Substitutions in a nanobody against a YbjN domain-containing protein

The starting design was a 122-residue nanobody modelled against a YbjN domain-containing protein from Pseudomonadota. All structures and changes in binding came from computation, and none was checked by measurement.

Target: MDSSDFIQVSDLRSLDKAIRKLGIEAIEGVENGVPVLTVTIGRTLFMATIHNQCLKLMYRLRESDQPGGVDFSNKWNMYNFMGTLIPFTDGYAMKHETLVSNGIVAGNLKDTLTCFAQSISKFQNEWFTLTT

Starting design: QVQLAESGGGLVQAGGSLRLSCAASGRAFIIIYMGWFRQAPGKERDFVAGINWDDGDTYYADSVKGRFTITRDNYKNTLYLQMDSLKPEDTAVYYCKGIAQGRGSFESYTVWGQGTLVTVSS

Predicted starting complex, target first:
């Protein structure tokens, strides 16, 4: 797949095919009874799916002993490009959503997945070093 | 899931040294990050040192820089903390913390060890 190729990613099957053609590992999974992909880049895993003509990416960090920090999340969202951080009572989710109703350039799909993986790694590093 | 087991704590004189270990064990897991926290009586649990398991980058709290060294053994899934030039202020329960992920899961999770007591007498 050439990085300049324009591709249609209208459903999970076409997304899976596109991701694999980019040389990125993806495994079919299920989230709340709905089929999704688990994408692997380096040691980072995240969910990818197509819903309402959007490419949706998601990652979860589950904390065993504390809720997600609102102040940390607000600061993250101010200063980080890829991945909106959402605090929960048992940790965090990071998400990124973009419209693909008219397709996507293959290089932009690759960059989106890669940047989201990089944001996950950055978040894990910044979160882990926080004083509780 | 993964379990963390610390060892190497004890009583030591000020100026002395100790080496802590934390072994990660379990089935079908990947370590993402590991590190050490400590909690002195009546205080909050504070970050001490951490290591990114993928690239080996290390991070230290200012209070321990130059005195403590964090290392890992990727093959044994074991984290180490070499503590030199110990001070009475280093007295605390030391906890191993990890971020781990199950194979095929987009969800990672934190895990804590039970803690090991380090007492530095003056």
């Amino acid at each position: 797949m050439d990085s300049s190729d324009f591709i249609q990613v209208s459903d999970l099957r076409s997304l899976d095919k596109a991701i694999r053609k980019l040389g990125i590992e993806a495994i079919e999974g299920v989230e709340n009874g709905v089929p999704v992909l688990t994408v692997t880049i380096g040691r980072t895993l995240f969910m990818a799916t197509i819903h309402n003509q959007c490419l949706k990416l998601m990652y979860r960090l589950r904390e065993s002993d504390q809720p997600g920090g609102v102040d940390f999340s607000n600061k993250w969202n101010m200063y980080n490009f890829m991945g909106t951080l959402i605090p929960f009572t048992d940790g965090y989710a990071m998400k990124h959503e973009t419209l693909v109703s008219n397709g996507i350039v293959a290089g932009n799909l690759k960059d989106t997945l890669t940047c989201f993986a990089q944001s996950i790694s950055k978040f894990q590093n910044e979160w882990f070093t926080l004083t509780t | 899931q993964v379990q963390l087991a610390e060892s190497g704590g004890g009583l030591v004189q000020a100026g002395g040294s100790l080496r802590l270990s934390c072994a990660a064990s379990g089935r079908a897991f990947i370590i993402i990050y590991m590190g050490w926290f400590r909690q002195a009586p009546g205080k909050e649990r504070d970050f001490v040192a951490g290591i990114n398991w993928d690239d080996g980058d290390t991070y230290y709290a200012d209070s321990v820089k130059g005195r403590f060294t964090i290392t890992r053994d990727n093959y044994k899934n074991t984290l180490y903390l070499q503590m030199d030039s110990l001070k009475p202020e280093d007295t605390a329960v030391y906890y191993c913390k990890g971020i781990a992920q199950g194979r095929g899961s987009f969800e990672s999770y934190t895990v804590w060890g039970q803690g090991t007591l380090v007492t530095v007498s003056s």

Residues are numbered sequentially along each chain, without an antibody numbering scheme. CDR3 ran alongside a target strand, with binder F106, S108 and T110 forming backbone hydrogen bonds to target R60 and R62. Binder Y33, F37, F47, K97 and I99 gathered around F128 on a target helix, while CDR1 and CDR2 reached the target loop at R43. Every substitution below is in the binder, and the starting design was the first running best.

1. The CDR3 mutant K97W, F106Y, T110W was expected to be a much weaker binder than the starting design. It could not be placed reliably on the target. Originally, K97 lay against target F128, F106 against target E31, F46, M47 and M58, and T110 bonded to target R62, E63 and S64. Three larger side chains may have crowded the interface.

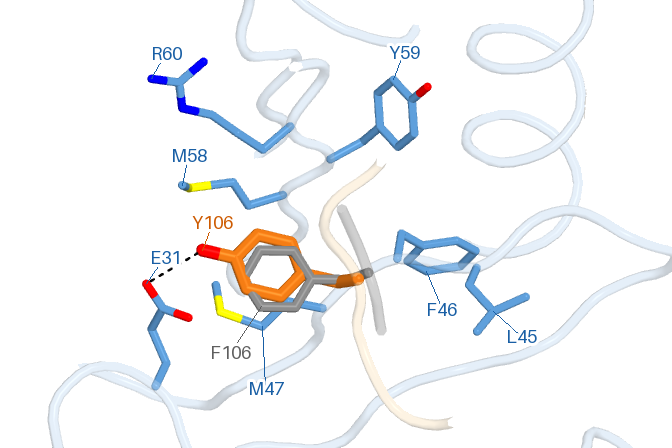
F106Y near target E31, F46, M47 and R60, with the old side chain gray, the new one orange and target residues blue. Each close-up shows one of several predicted models, with close polar atoms joined by dashes; a bond that most other predictions lack is treated as absent in the text.

2. E107W with S108V, both in CDR3, gave a weaker predicted binder. Tryptophan still lay against target R60 and R62 but could not keep the salt bridge to R62. Valine preserved the backbone pairing and reached target L61, but lost serine's hydrogen bond to target Y59. The binder's own Y59 also lost its bond to target N125. Together, these polar losses may have outweighed the added packing.

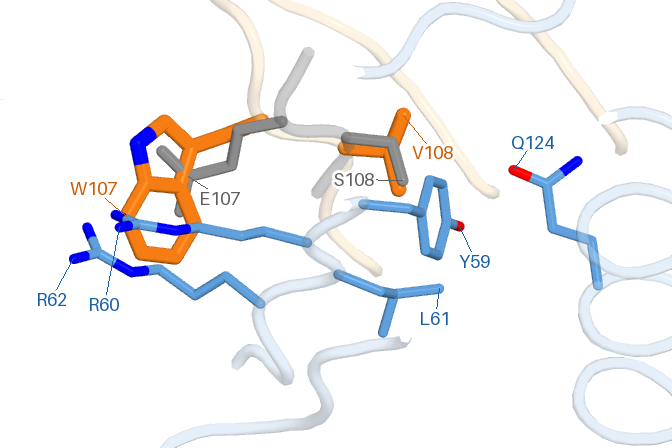
S108V and E107W beside target Y59, R60, L61 and R62.

3. Q101V in CDR3 was expected to make a stronger binder. Glutamine had rested against target L45, which valine only grazed. Elsewhere, binder I30 and W53 gained contact with target R43, and binder N52 gained a hydrogen bond to target N125 as Y33 lost one. The benefit may therefore have come from neighbouring loops settling differently. This mutant became the running best.

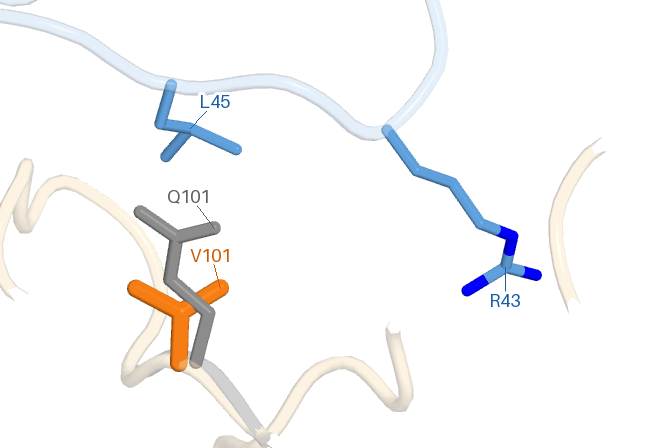
Q101V with target R43 and L45.

4. With G98D and F106M in CDR3, a weaker binder was expected. Position 98 stayed marginal to target F128. Methionine shifted toward target G29, V30 and V36, giving up target F46, M58 and the backbone bond to R60. Binder G104 also lost its bond to target T38, suggesting that the loop had slipped.

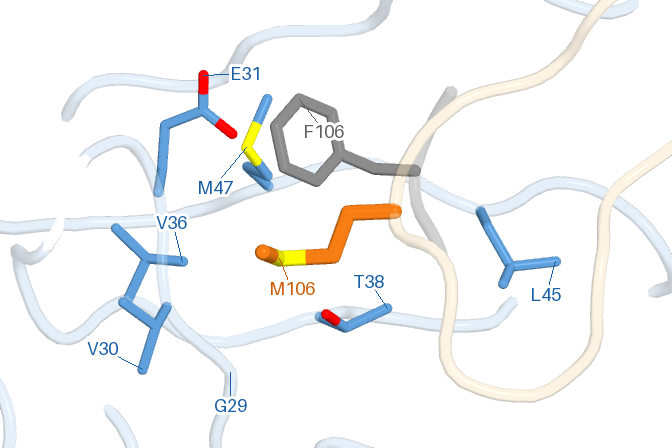
F106M among target G29, V30, E31, V36 and M47.

5. M34V in CDR1 and Y109Q in CDR3 produced a far weaker predicted binder. Before and after, position 34 hardly met target F128, and position 109 hardly met target L61 and R62. However, binder E107 lost its salt bridge to target R62, and binder I32 left target R43. The damage was probably indirect.

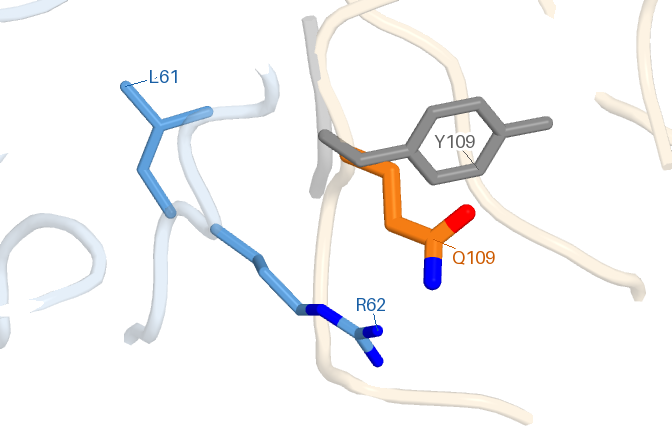
Y109Q next to target L61 and R62.

6. The mutant combining Y33F in CDR1 with G98K and S108T in CDR3 was expected to be a much weaker binder. Phenylalanine kept the contacts with target N125 and F128, and lysine remained peripheral. Threonine retained serine's bonds and added one to the target R60 backbone. Losses appeared elsewhere, between binder W53, I99 and G104 and target R43, Q124 and T38, respectively. The local contacts did not explain so large a drop.

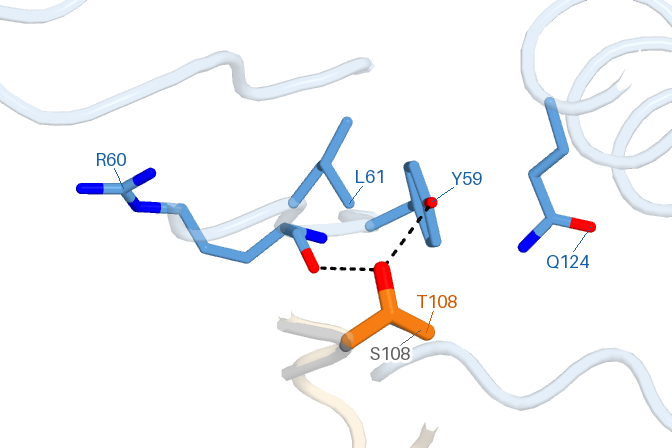
S108T with target Y59, R60, L61 and Q124.

7. G98F and F106W in CDR3 yielded a weaker expected binder. Position 98 again only brushed target F128. Tryptophan covered more target surface and hydrogen-bonded to target E31, but the backbone bond to target R60 disappeared, as did binder G104's bond to target T38. The extra coverage apparently did not compensate for poorer backbone pairing.

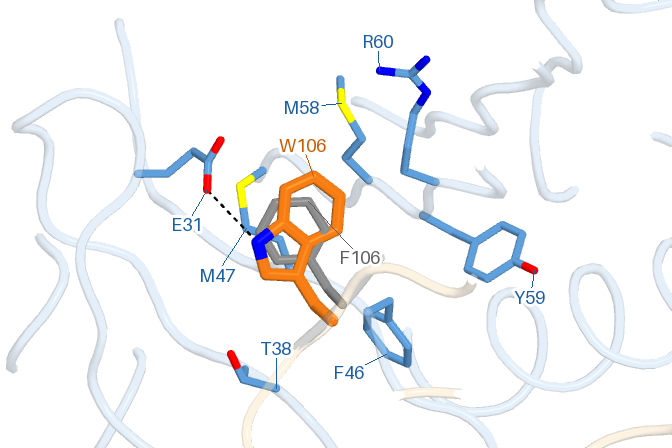
F106W among target E31, F46, M47, M58, Y59 and R60.

8. Y109D alone, in CDR3, was enough to give a far weaker predicted binder. Aspartate formed a salt bridge with target R62, which tyrosine had scarcely reached, but binder E107 came close to the like-charged target E31. That repulsion may have contributed. Since Y109Q also accompanied a large drop, tyrosine may help hold the loop's shape.

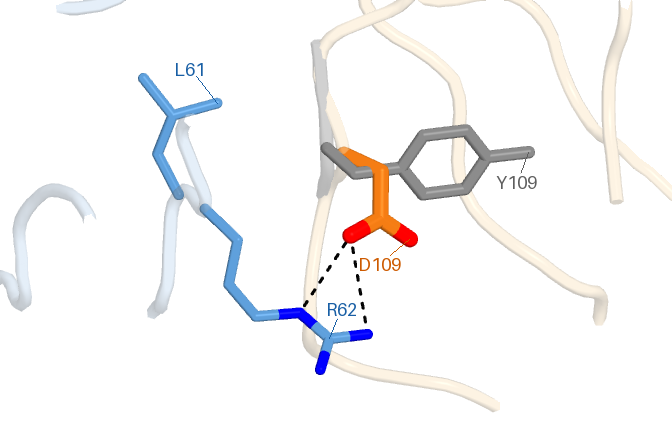
Y109D beside target L61 and R62.

9. For Y33A in CDR1 with S108D and Y109E in CDR3, the expectation was a much weaker binder. No dependable bound arrangement emerged. Alanine removed the ring that had met target N125 and F128, while two new acids sat where CDR3 had paired with the target strand. Their effects could not be separated.

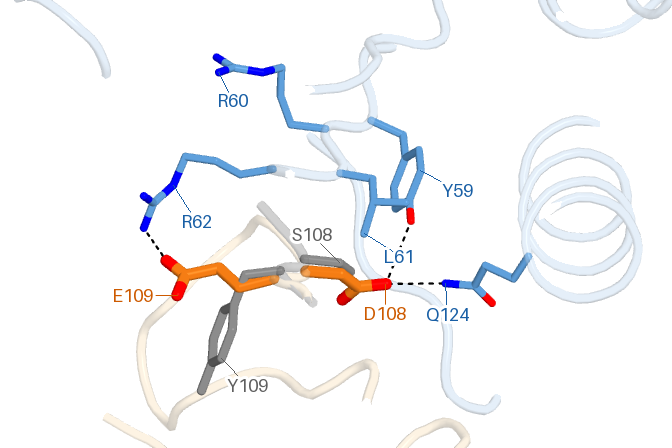
S108D and Y109E with target Y59, R60, L61 and R62.

10. D54Q in CDR2 left predicted binding essentially unchanged. Glutamine kept aspartate's contact with target R43, reached target G42 and hydrogen-bonded to the R43 backbone. The added contacts brought no clear benefit, and the substitution was not carried forward.

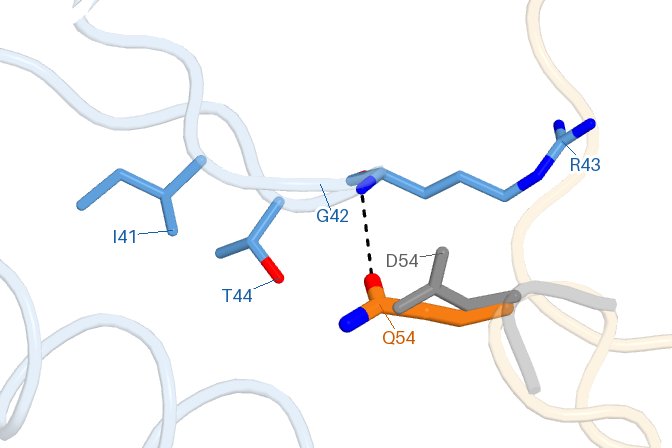
D54Q at the target loop around G42 and R43.

11. G35E in CDR1, together with F106W and Y109F in CDR3, was expected to give a far weaker binder. Its placement on the target was uncertain. G35 had lain just within reach of target F128, so glutamate may have brought bulk and charge into a tight, nonpolar spot. Changing F106 and Y109 could also have unsettled the strand pairing.

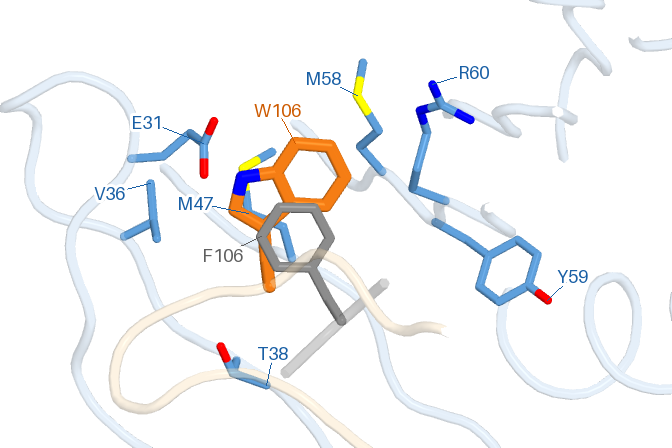
F106W near target E31, M47, M58 and R60.

12. A much weaker binder was predicted for V101D with S108R in CDR3. No reliable complex was obtained. Aspartate put a charge where valine had skirted the hydrophobic target L45. Arginine replaced a small serine bonded to target Y59, close to the positive target R60 and R62. Either could have been a poor fit.

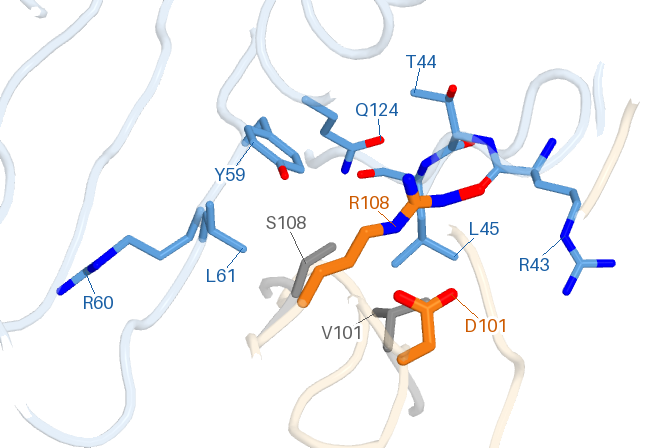
S108R and V101D with target L45, Y59 and R60.

13. The CDR3 mutant G98R, G104R, E107G was expected to be a far weaker binder. Neither arginine held a persistent target contact, and the bond from position 104 to target T38 was gone. Residue 107 exchanged its salt bridge to target R62 for a backbone bond with target L45, suggesting a substantially rearranged loop.

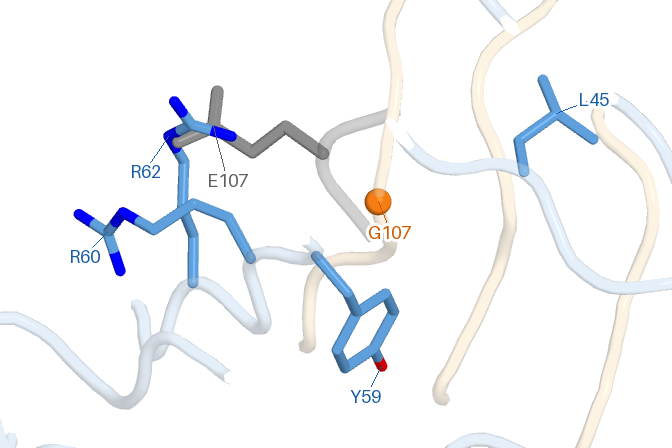
E107G with target L45, R60 and R62.

14. I31T and Y33I in CDR1 were expected to make a much stronger binder. Threonine kept the backbone hydrogen bond to target R43, although binder I32 lost contact there. Isoleucine at 33 retained target N125 and F128 and added Q124. Its branched, nonpolar side chain may have fitted the helix better than a ring, but neither substitution was tested alone. Both joined Q101V in the running best.

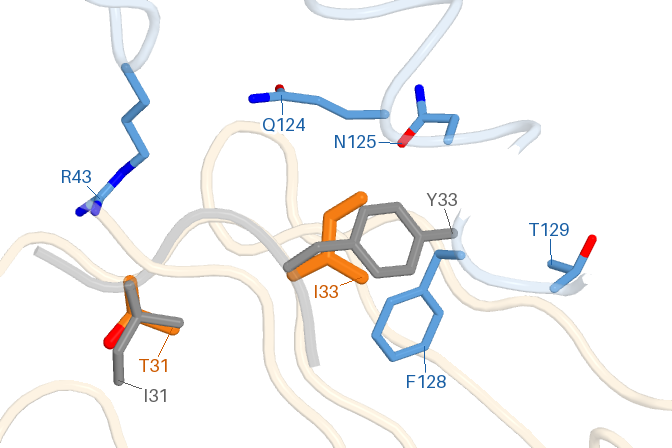
Y33I and I31T with target R43, Q124, N125 and F128.

15. D54E in CDR2, with R103P and T110V in CDR3, gave a stronger predicted binder. Glutamate added target G42 and a bond to the target R43 backbone, as glutamine had done without clear benefit. Proline lightly touched target L45, whereas arginine had lacked a lasting partner. Valine lost threonine's hydrogen bond to target E63 but kept the backbone pairing and gained target L61 and W127. Nonpolar packing and a stiffer loop were both plausible contributors. All three were carried into the running best.

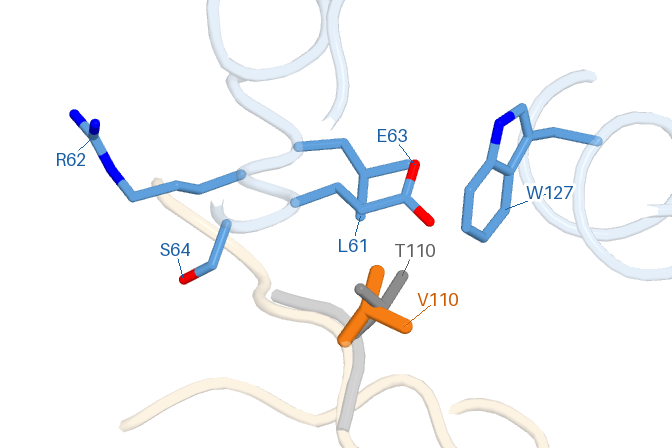
T110V among target L61, R62, E63 and W127.

16. With E107L in CDR3, the binder was expected to be neither clearly stronger nor weaker. Leucine lost the salt bridges to target R60 and R62 but still lay against both, while binder W112 gained a hydrogen bond to target E63. The charge thus seemed dispensable in this setting. The running best kept glutamate.

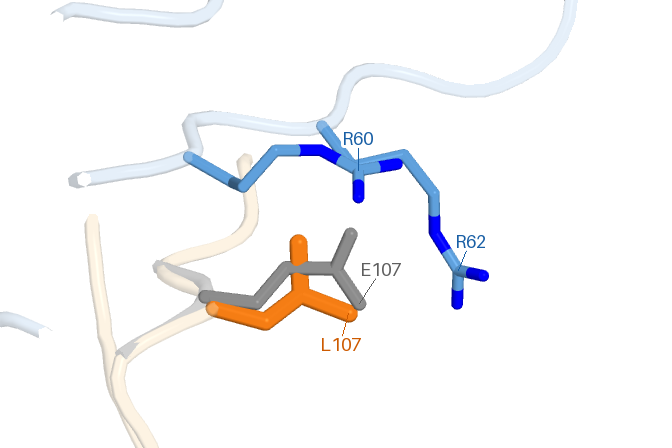
E107L against target R60 and R62.

17. N52T in CDR2 with F106I and S108Q in CDR3 was expected to be a much weaker binder. Threonine lost asparagine's hydrogen bond to target N125. Isoleucine reached target T38 but lost target F46 and the backbone bond to R60. Glutamine kept serine's bonds and added one to target Q124, evidently too little to offset the losses.

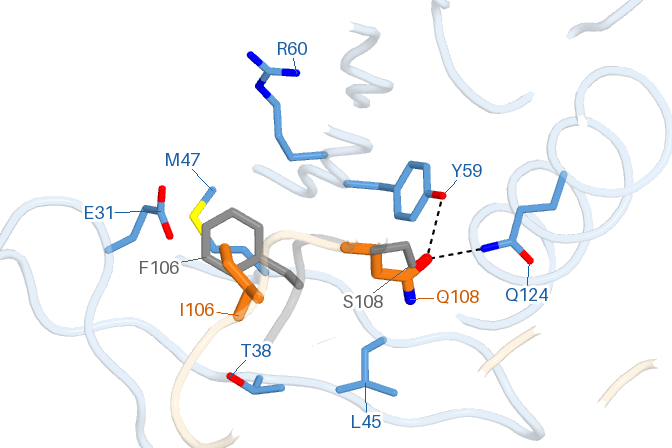
S108Q and F106I with target E31, T38, M47, Y59, R60 and Q124.

The overall best was mutant 15, carrying I31T, Y33I, D54E, Q101V, R103P and T110V. It was expected to be a much stronger binder than the starting design, and its interface was modelled with confidence.

Final design: QVQLAESGGGLVQAGGSLRLSCAASGRAFITIIMGWFRQAPGKERDFVAGINWEDGDTYYADSVKGRFTITRDNYKNTLYLQMDSLKPEDTAVYYCKGIAVGPGSFESYVVWGQGTLVTVSS

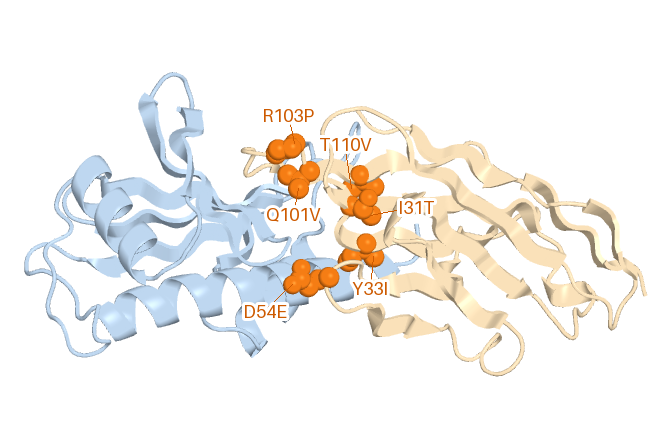
The final complex, with the target pale blue, the binder pale orange and side chains that differ from the start as orange spheres.

The predictions favored a CDR3 paired backbone to backbone with target R60 and R62 through binder positions 106, 108 and 110. The preferred arrangement had phenylalanine at 106, a small serine at 108 bonding to target Y59, and nonpolar valine at 110 against target L61 and W127. Position 107 accepted glutamate or leucine.

At the target helix, they favored nonpolar packing around F128 from binder I33, F37, F47, I99 and the long side chain of K97, with binder N52 bonding to target N125. Binder residues 30 to 32, W53 and E54 enclosed target R43, and valine was preferred to glutamine at binder position 101.

The predictions argued against replacing binder Y109, particularly with aspartate, despite its slight target contact. Every mutant altering binder G98, F106 or S108 also gave a weaker predicted binder, though always with other substitutions present. Added bulk or a new salt bridge was no guarantee of improvement, and the favored designs kept the strand pairing intact.